# Minibinder variants against 4-hydroxy-4-methyl-2-oxoglutarate aldolase

The target was 4-hydroxy-4-methyl-2-oxoglutarate aldolase.

Target sequence: MTFKTADLCDDYSDNLQIATPMFQSFGGHKTFNGTIQTVKIFEDNVFVREMLSQKVNGDVLVVDGGGSLRCALLGDMLAEMGHQNGWSGVIIYGCIRDSVDINKMPIGVRALQTNPLKSIKKGWGDKNIPVTFAGVTFNPGHYLYADEDGIILSKKALL

Starting binder sequence: RLRFRSTAEAQRAFFRVADVHVEIAGRLGLQGKGPNSPEMQALDRRSDEIFRPIDEGHERLLRRLA

The two are predicted to dock like this:
């Protein structure tokens, strides 16, 4: 399906959350949408790998990494895994690496910045809980729509 | 020395520190203090000094439970 977030805002604005613009766009898909799944972690991408290893039908993984700029939570191997397993996109409140390779992949990626350092592997965090950043709350099972103009969230499917 | 009764207790202690780190880092960012600023580097060192005892306490717990 095709959409523009501006048109969705015009049609549904009283029922949307609009994320504060703070993310850079990566990946080969600048427009993507899907049902929200979440993780909450800090400088540890074990749960990012666990979620992306699951097969989904166009879901979007929202990663609350606390906005840490000290390491990357997603690299080319995990982004490729996400693409192969049917993920529409990944939102990273934190950093990624391997951006040149990721930009060639048919998946949407949003992140604060890049960082070449890998994360640790402790395996702590929470999966599929509400997470809050960018002035919005990402609720598992709600809907996310992203394009070049921004990211919007809806309790109900808009398309 | 920190003593934990469970992995869940250690994880909660870890995220208490991480959440404070995130809040302070956010304030520094709003003040124009980037990742390489002296203030941000001091925060990173302080947080890591607090994270280390939590990791060590968790390692001691794991040894007791083995």
């Amino acid at each position: 399906m095709t959409f523009k977030t501006a048109d969705l805002c015009d049609d549904y604005s009283d029922n949307l959350q609009i994320a504060t613009p703070m993310f850079q766009s990566f990946g080969g898909h600048k427009t993507f949408n899907g049902t929200i799944q979440t993780v909450k972690i800090f400088e540890d991408n074990v749960f990012v790998r666990e979620m992306l290893s699951q097969k989904v039908n166009g879901d979007v993984l929202v990663v609350d990494g606390g906005g840490s700029l000290r390491c990357a939570l997603l690299g080319d191997m995990l982004a490729e895994m996400g693409h192969q397993n049917g993920w529409s996109g990944v939102i990273i409140y934190g950093c990624i690496r391997d951006s040149v390779d990721i930009n060639k992949m048919p998946i949407g990626v949003r992140a604060l910045q890049t960082n070449p350092l890998k994360s640790i592997k402790k395996g702590w965090g929470d999966k599929n809980i509400p997470v809050t950043f960018a002035g919005v709350t990402f609720n598992p099972g709600h809907y996310l729509y992203a394009d070049e103009d921004g990211i919007i969230l809806s309790k109900k499917a808009l398309l | 020395r920190l003593r934990f009764r469970s992995t869940a207790e250690a994880q909660r202690a870890f995220f208490r520190v991480a959440d404070v780190h995130v809040e302070i880092a956010g304030r520094l960012g709003l003040q124009g203090k980037g990742p390489n600023s002296p203030e941000m580097q001091a925060l990173d060192r302080r947080s890591d000094e607090i994270f280390r005892p939590i990791d060590e306490g968790h390692e001691r717990l794991l040894r007791r439970l083995a």

All structures and binding outcomes described here were predicted by computation, and none was measured.

(1) D48W scored below the starting design, which remained the working design. Asp48, in the binder's second helix, had formed a salt bridge with target Arg70, whereas the tryptophan variant could not be placed reliably on the target. Exchanging a complementary charge for a bulky neutral ring probably caused the loss.

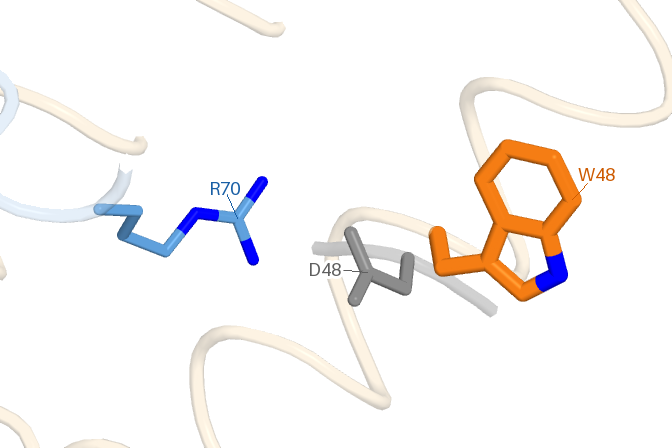
D48W beside target Arg70, with the old side chain in gray, the new one in orange and target residues in blue. Only one of the repeated predictions is pictured each time, with dashes for its possible hydrogen bonds; a bond that most other predictions lack is treated as absent in the text.

(2) Q11Y/V22S gave a predicted gain and became the working design. In the binder's first helix, Tyr11 preserved the glutamine's contacts with target Trp124 and the Gly125 backbone and added a hydrogen bond to Asp126. Binder Ser22 stayed against target Gly66, gave up the valine's contact with Phe42 and formed a backbone hydrogen bond to Tyr93. Binder Thr7, Gly26 and Leu30 also reached the target. Neither change could be credited separately.

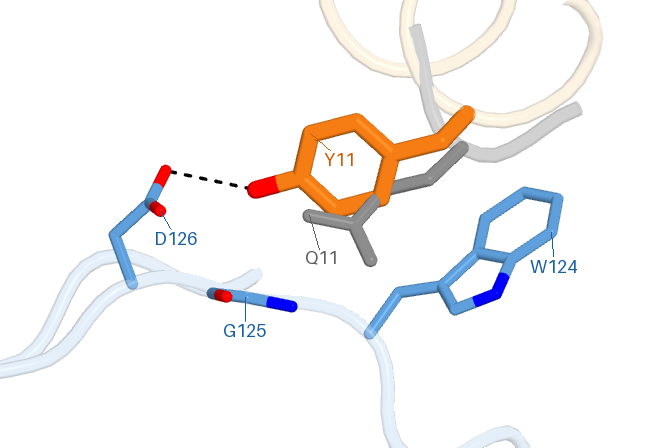
Q11Y with target Trp124, Gly125 and Asp126.

(3) Y11F/F15A underperformed badly in silico and was discarded. It removed both the hydroxyl of binder Tyr11 and the ring of binder Phe15, which had rested against target Lys40, Ile41, Trp124 and Gly125. No dependable model of the complex emerged, and either removal could have contributed.

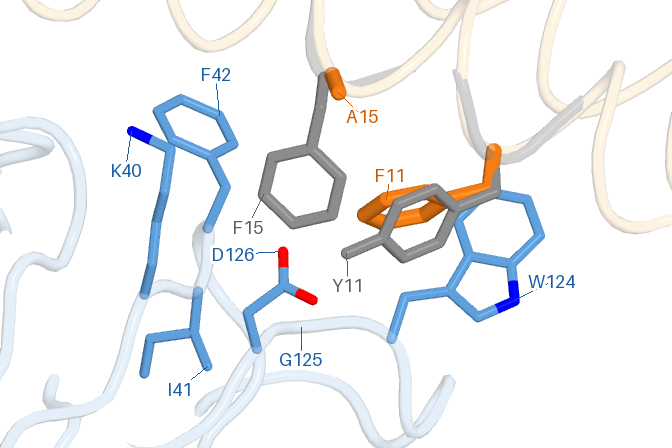
Y11F/F15A laid onto the earlier design's pose, with target Lys40, Ile41, Phe42 and Trp124 to Asp126.

(4) A10F produced a large predicted loss and was not kept. Ala10, in the binder's first helix, had sat against target Trp124, and with phenylalanine the binding mode became uncertain. The space beside the indole probably suited a methyl group but not a ring.

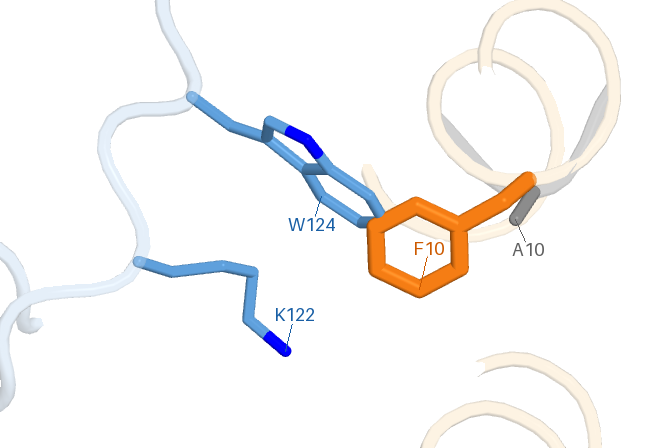
A10F superimposed on the earlier design's pose, near target Lys122 and Trp124.

(5) F15A alone was inferior by the score, so the phenylalanine stayed. Alanine maintained none of the ring's contacts, suggesting that this site needed a large nonpolar group. Binder Thr7 also left target Trp124, and binder Tyr11 lost its hydrogen bond to target Gly125 while settling against Asp126. The loss was smaller than in variant 3, implying that Y11F had added to the penalty there.

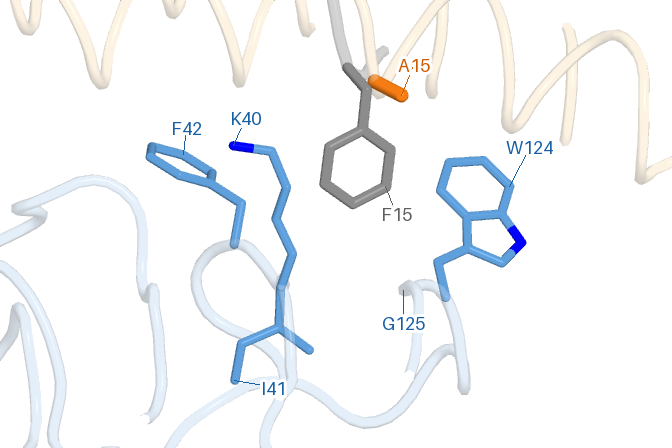
F15A with target Lys40, Ile41, Phe42, Trp124 and Gly125.

(6) F14Y scored about level with the working design and was not adopted. Binder Tyr14 retained the phenylalanine's packing with target Phe42 and Trp124, adding contact with Lys122 and a hydrogen bond to the Phe42 backbone. That bond may only have repaid the cost of taking the hydroxyl out of water.

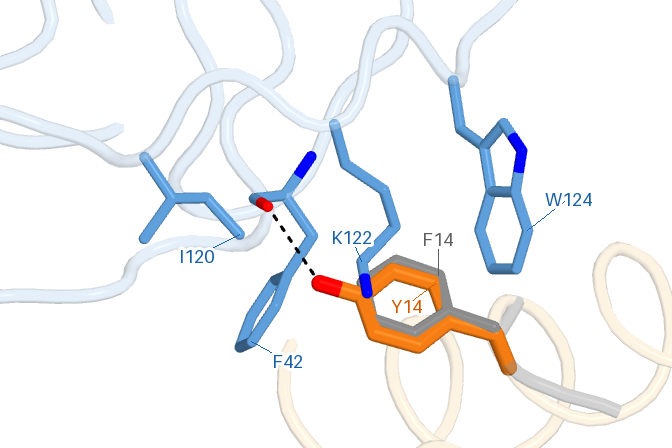
F14Y among target Phe42, Ile120, Lys122 and Trp124.

(7) The S22Y variant was expected to be a much weaker binder and was dropped. Binder Ser22 had lain against target Gly66, with a backbone hydrogen bond to Tyr93. Tyrosine yielded no convincing placement, plausibly because its ring could not fit where the helix ran so close to the target loop.

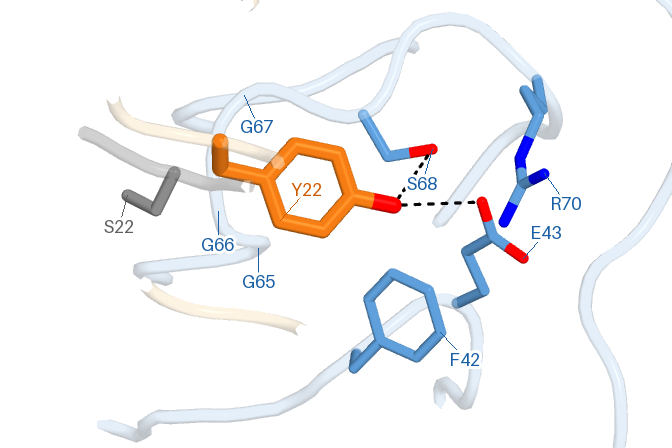
S22Y with target Phe42, Glu43, Gly65 to Ser68 and Arg70.

(8) H21Y scored far above the working design and was carried forward. His21, in the binder's first helix, had contacted only target Phe42, while tyrosine touched both Phe42 and Ser68. The longer, less polar aromatic side chain probably covered this patch more fully.

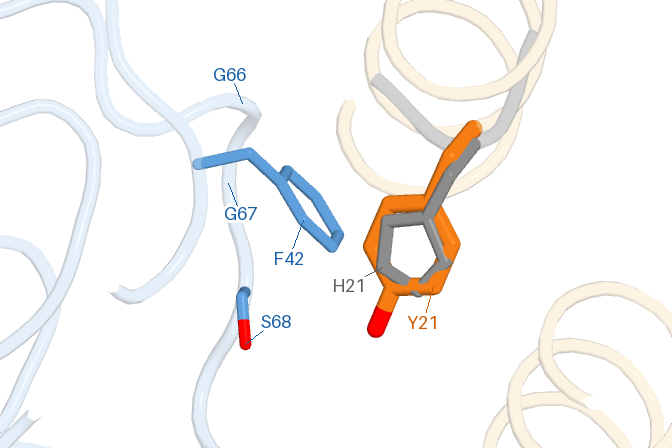
H21Y with target Phe42, Gly66, Gly67 and Ser68.

(9) Y11R/G26I brought a large predicted loss and was set aside. Binder Arg11 still touched target Trp124 but lacked the tyrosine's contacts with Gly125 and Asp126. Binder Ile26 lay against target Tyr93, whose hydrogen bonds to the binder backbone at positions 22 and 26 disappeared, and binder Leu30 left target Thr20 and Met22. Isoleucine may have pushed the helix away, although its effect was not isolated.

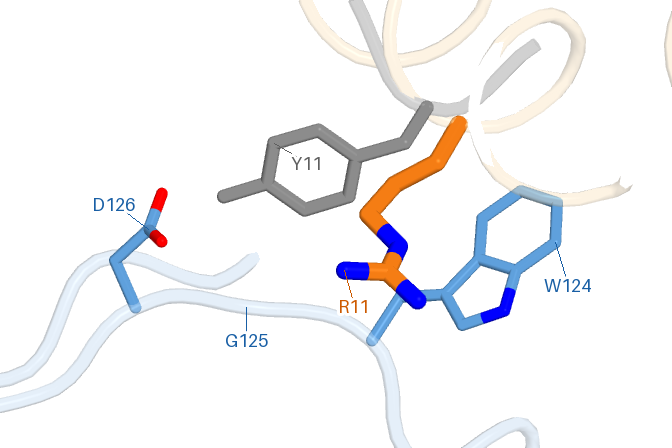
Y11R with target Trp124, Gly125 and Asp126.

(10) T7R/P35A left the prediction essentially unchanged, and neither change was retained. Binder Arg7 lost the threonine's contact with target Trp124, while Ala35, in the binder's loop, touched target Leu69 as proline had. Both positions appeared tolerant, unless opposing effects had cancelled.

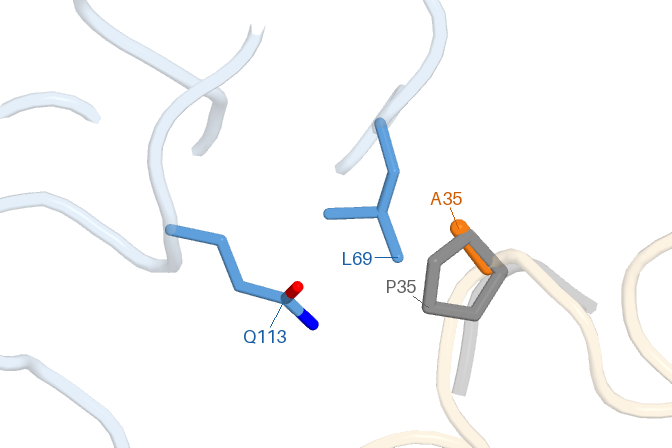
P35A near target Leu69 and Gln113.

(11) Y11Q, a return to the starting residue, outperformed the working design in silico and replaced it. Binder Gln11 stayed against target Trp124 without the tyrosine's Gly125 packing or Asp126 hydrogen bond, so the contacts did not explain the gain. The result hinted that V22S had been the useful change in variant 2, though the background now differed.

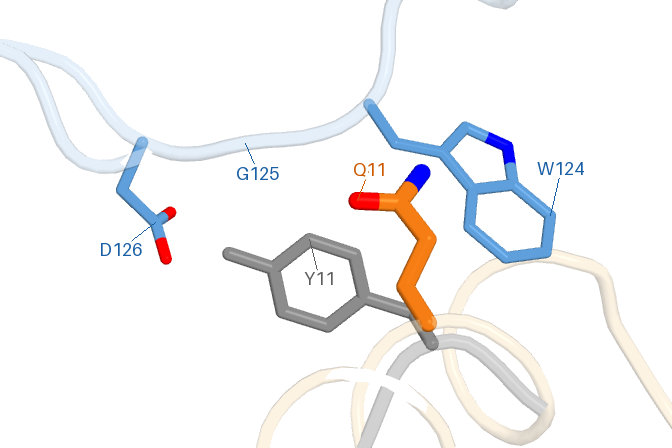
Y11Q with target Trp124, Gly125 and Asp126.

(12) A10M scored far below the working design, and alanine was kept. Binder Met10 still touched target Trp124, but the distant contact between binder Met40 and target Leu69 was lost. Together with A10F, this suggested that even a flexible large side chain here disturbed the seating of the binder.

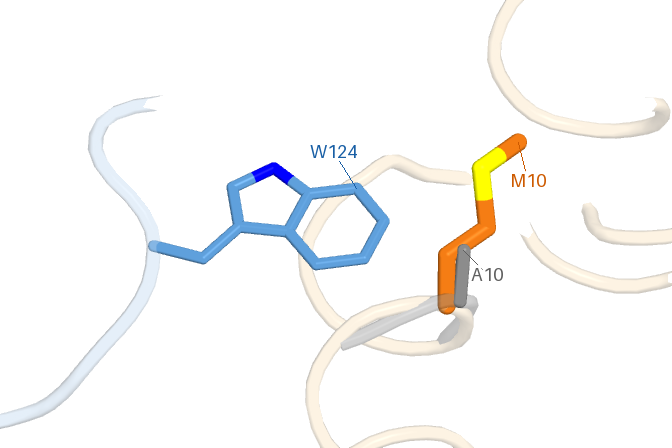
A10M beside target Trp124.

(13) G29I was superior by the score and entered the working design. Gly29, late in the binder's first helix, had made no lasting contact, whereas isoleucine reached target Met22 and Leu69. Covering these nonpolar side chains apparently outweighed the loss of contact between binder Met40 and target Leu69.

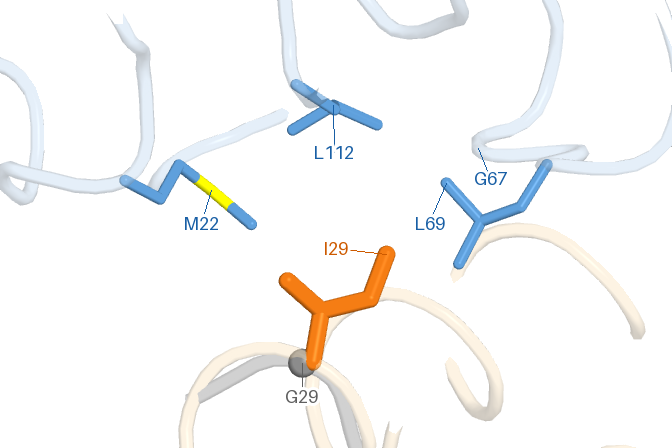
G29I with target Met22, Gly67, Leu69 and Leu112.

(14) D19L gave neither a predicted gain nor a loss and was not kept. The salt bridge from binder Asp19 to target Lys40 gave way to a glancing contact, and binder Phe15 also lost touch with that lysine. The ion pair seemed to contribute little, perhaps because water competed for both charges.

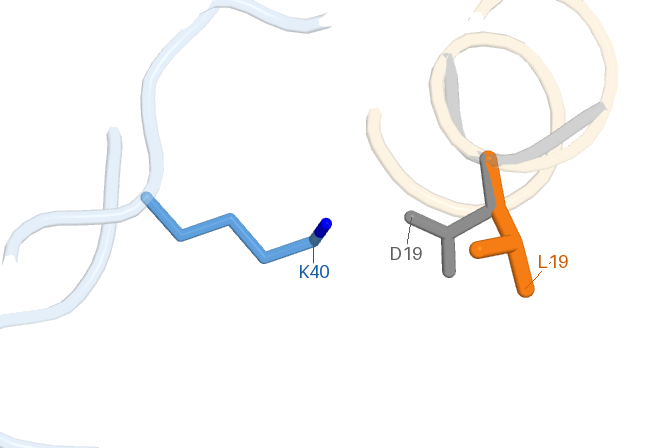
D19L beside target Lys40.

(15) D19Q likewise scored on a par with the working design, so aspartate remained. Binder Gln19 replaced the salt bridge with a hydrogen bond to target Lys40, which again lost contact with binder Phe15. This supported the inference that position 19 needed no charge.

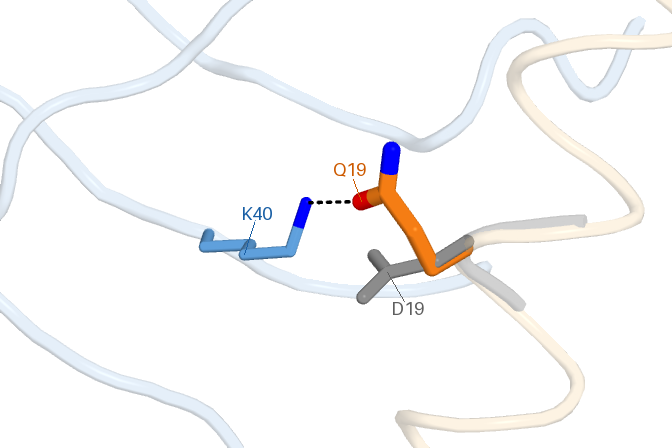
D19Q beside target Lys40.

(16) S22G/I50K performed comparably in silico and was not carried forward. Binder Gly22 lost the serine's packing against target Gly66 but kept the hydrogen bond to Tyr93, which required only the binder's backbone. Position 50, in the binder's second helix, made no persistent target contact as either residue.

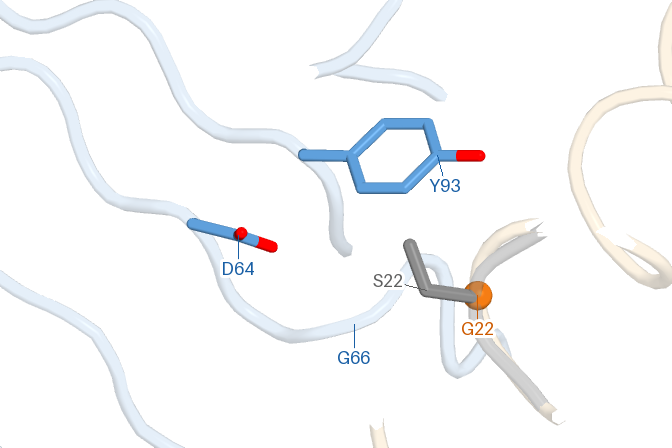
S22G with target Asp64, Gly66 and Tyr93.

(17) The L30N/D44W variant was expected to be a weaker binder and was rejected. Binder Asn30 only grazed target Thr20 and Met22, against which leucine had packed. Binder Trp44 lay against target Leu69 and Arg70 but lacked the aspartate's salt bridge to Arg70, and binder Ala10 left target Trp124. The lost nonpolar packing, the lost charge or both could have been responsible.

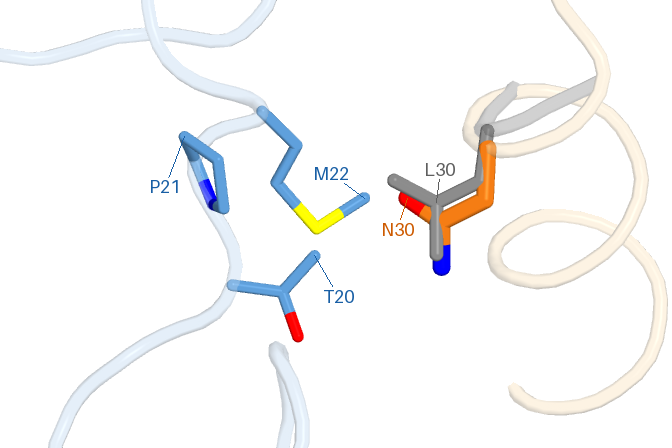
L30N with target Thr20, Pro21 and Met22.

The best design overall was variant 13, which carried H21Y/V22S/G29I relative to the start. It scored far above the starting design, and its interface was predicted with confidence.

Final binder sequence: RLRFRSTAEAQRAFFRVADVYSEIAGRLILQGKGPNSPEMQALDRRSDEIFRPIDEGHERLLRRLA

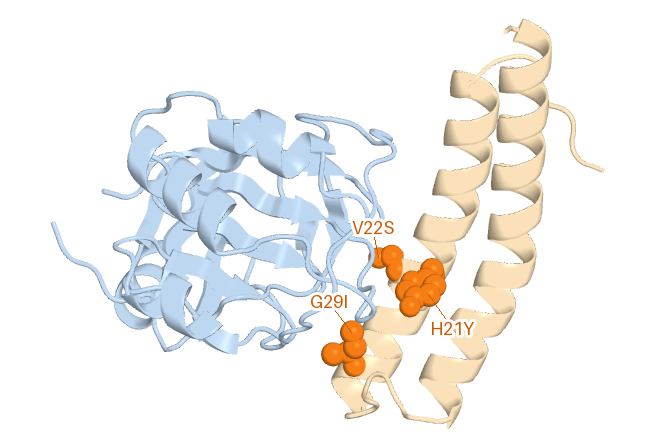
The final complex, with the target in pale blue, the binder in pale orange and side chains that differ from the start as orange spheres.

The predictions favored a binder whose first helix presented aromatic rings around target Phe42 and Trp124: Phe14 or Tyr14 touching both, Phe15 against Ile41 and Trp124, and Tyr21 spanning Phe42 and Ser68. Further along, they favored nonpolar Ile29, and probably Leu30, over the patch formed by target Thr20, Met22 and Leu69. Small binder residues were preferred where the helix approached the target closely: alanine at 10, serine or glycine at 22 and probably glycine at 26, the last two positions offering backbone hydrogen bonds to target Tyr93. On the second helix, the preference was for acidic Asp48, and possibly Asp44, opposite target Arg70.

At binder position 11, glutamine scored above tyrosine despite making fewer contacts. Position 19 was tolerant, as 7, 35 and 50 appeared to be in paired changes. The predictions disfavored bulk at binder positions 10 and 22, removal of the ring at 15, and variants that exchanged an aspartate facing target Arg70 for tryptophan.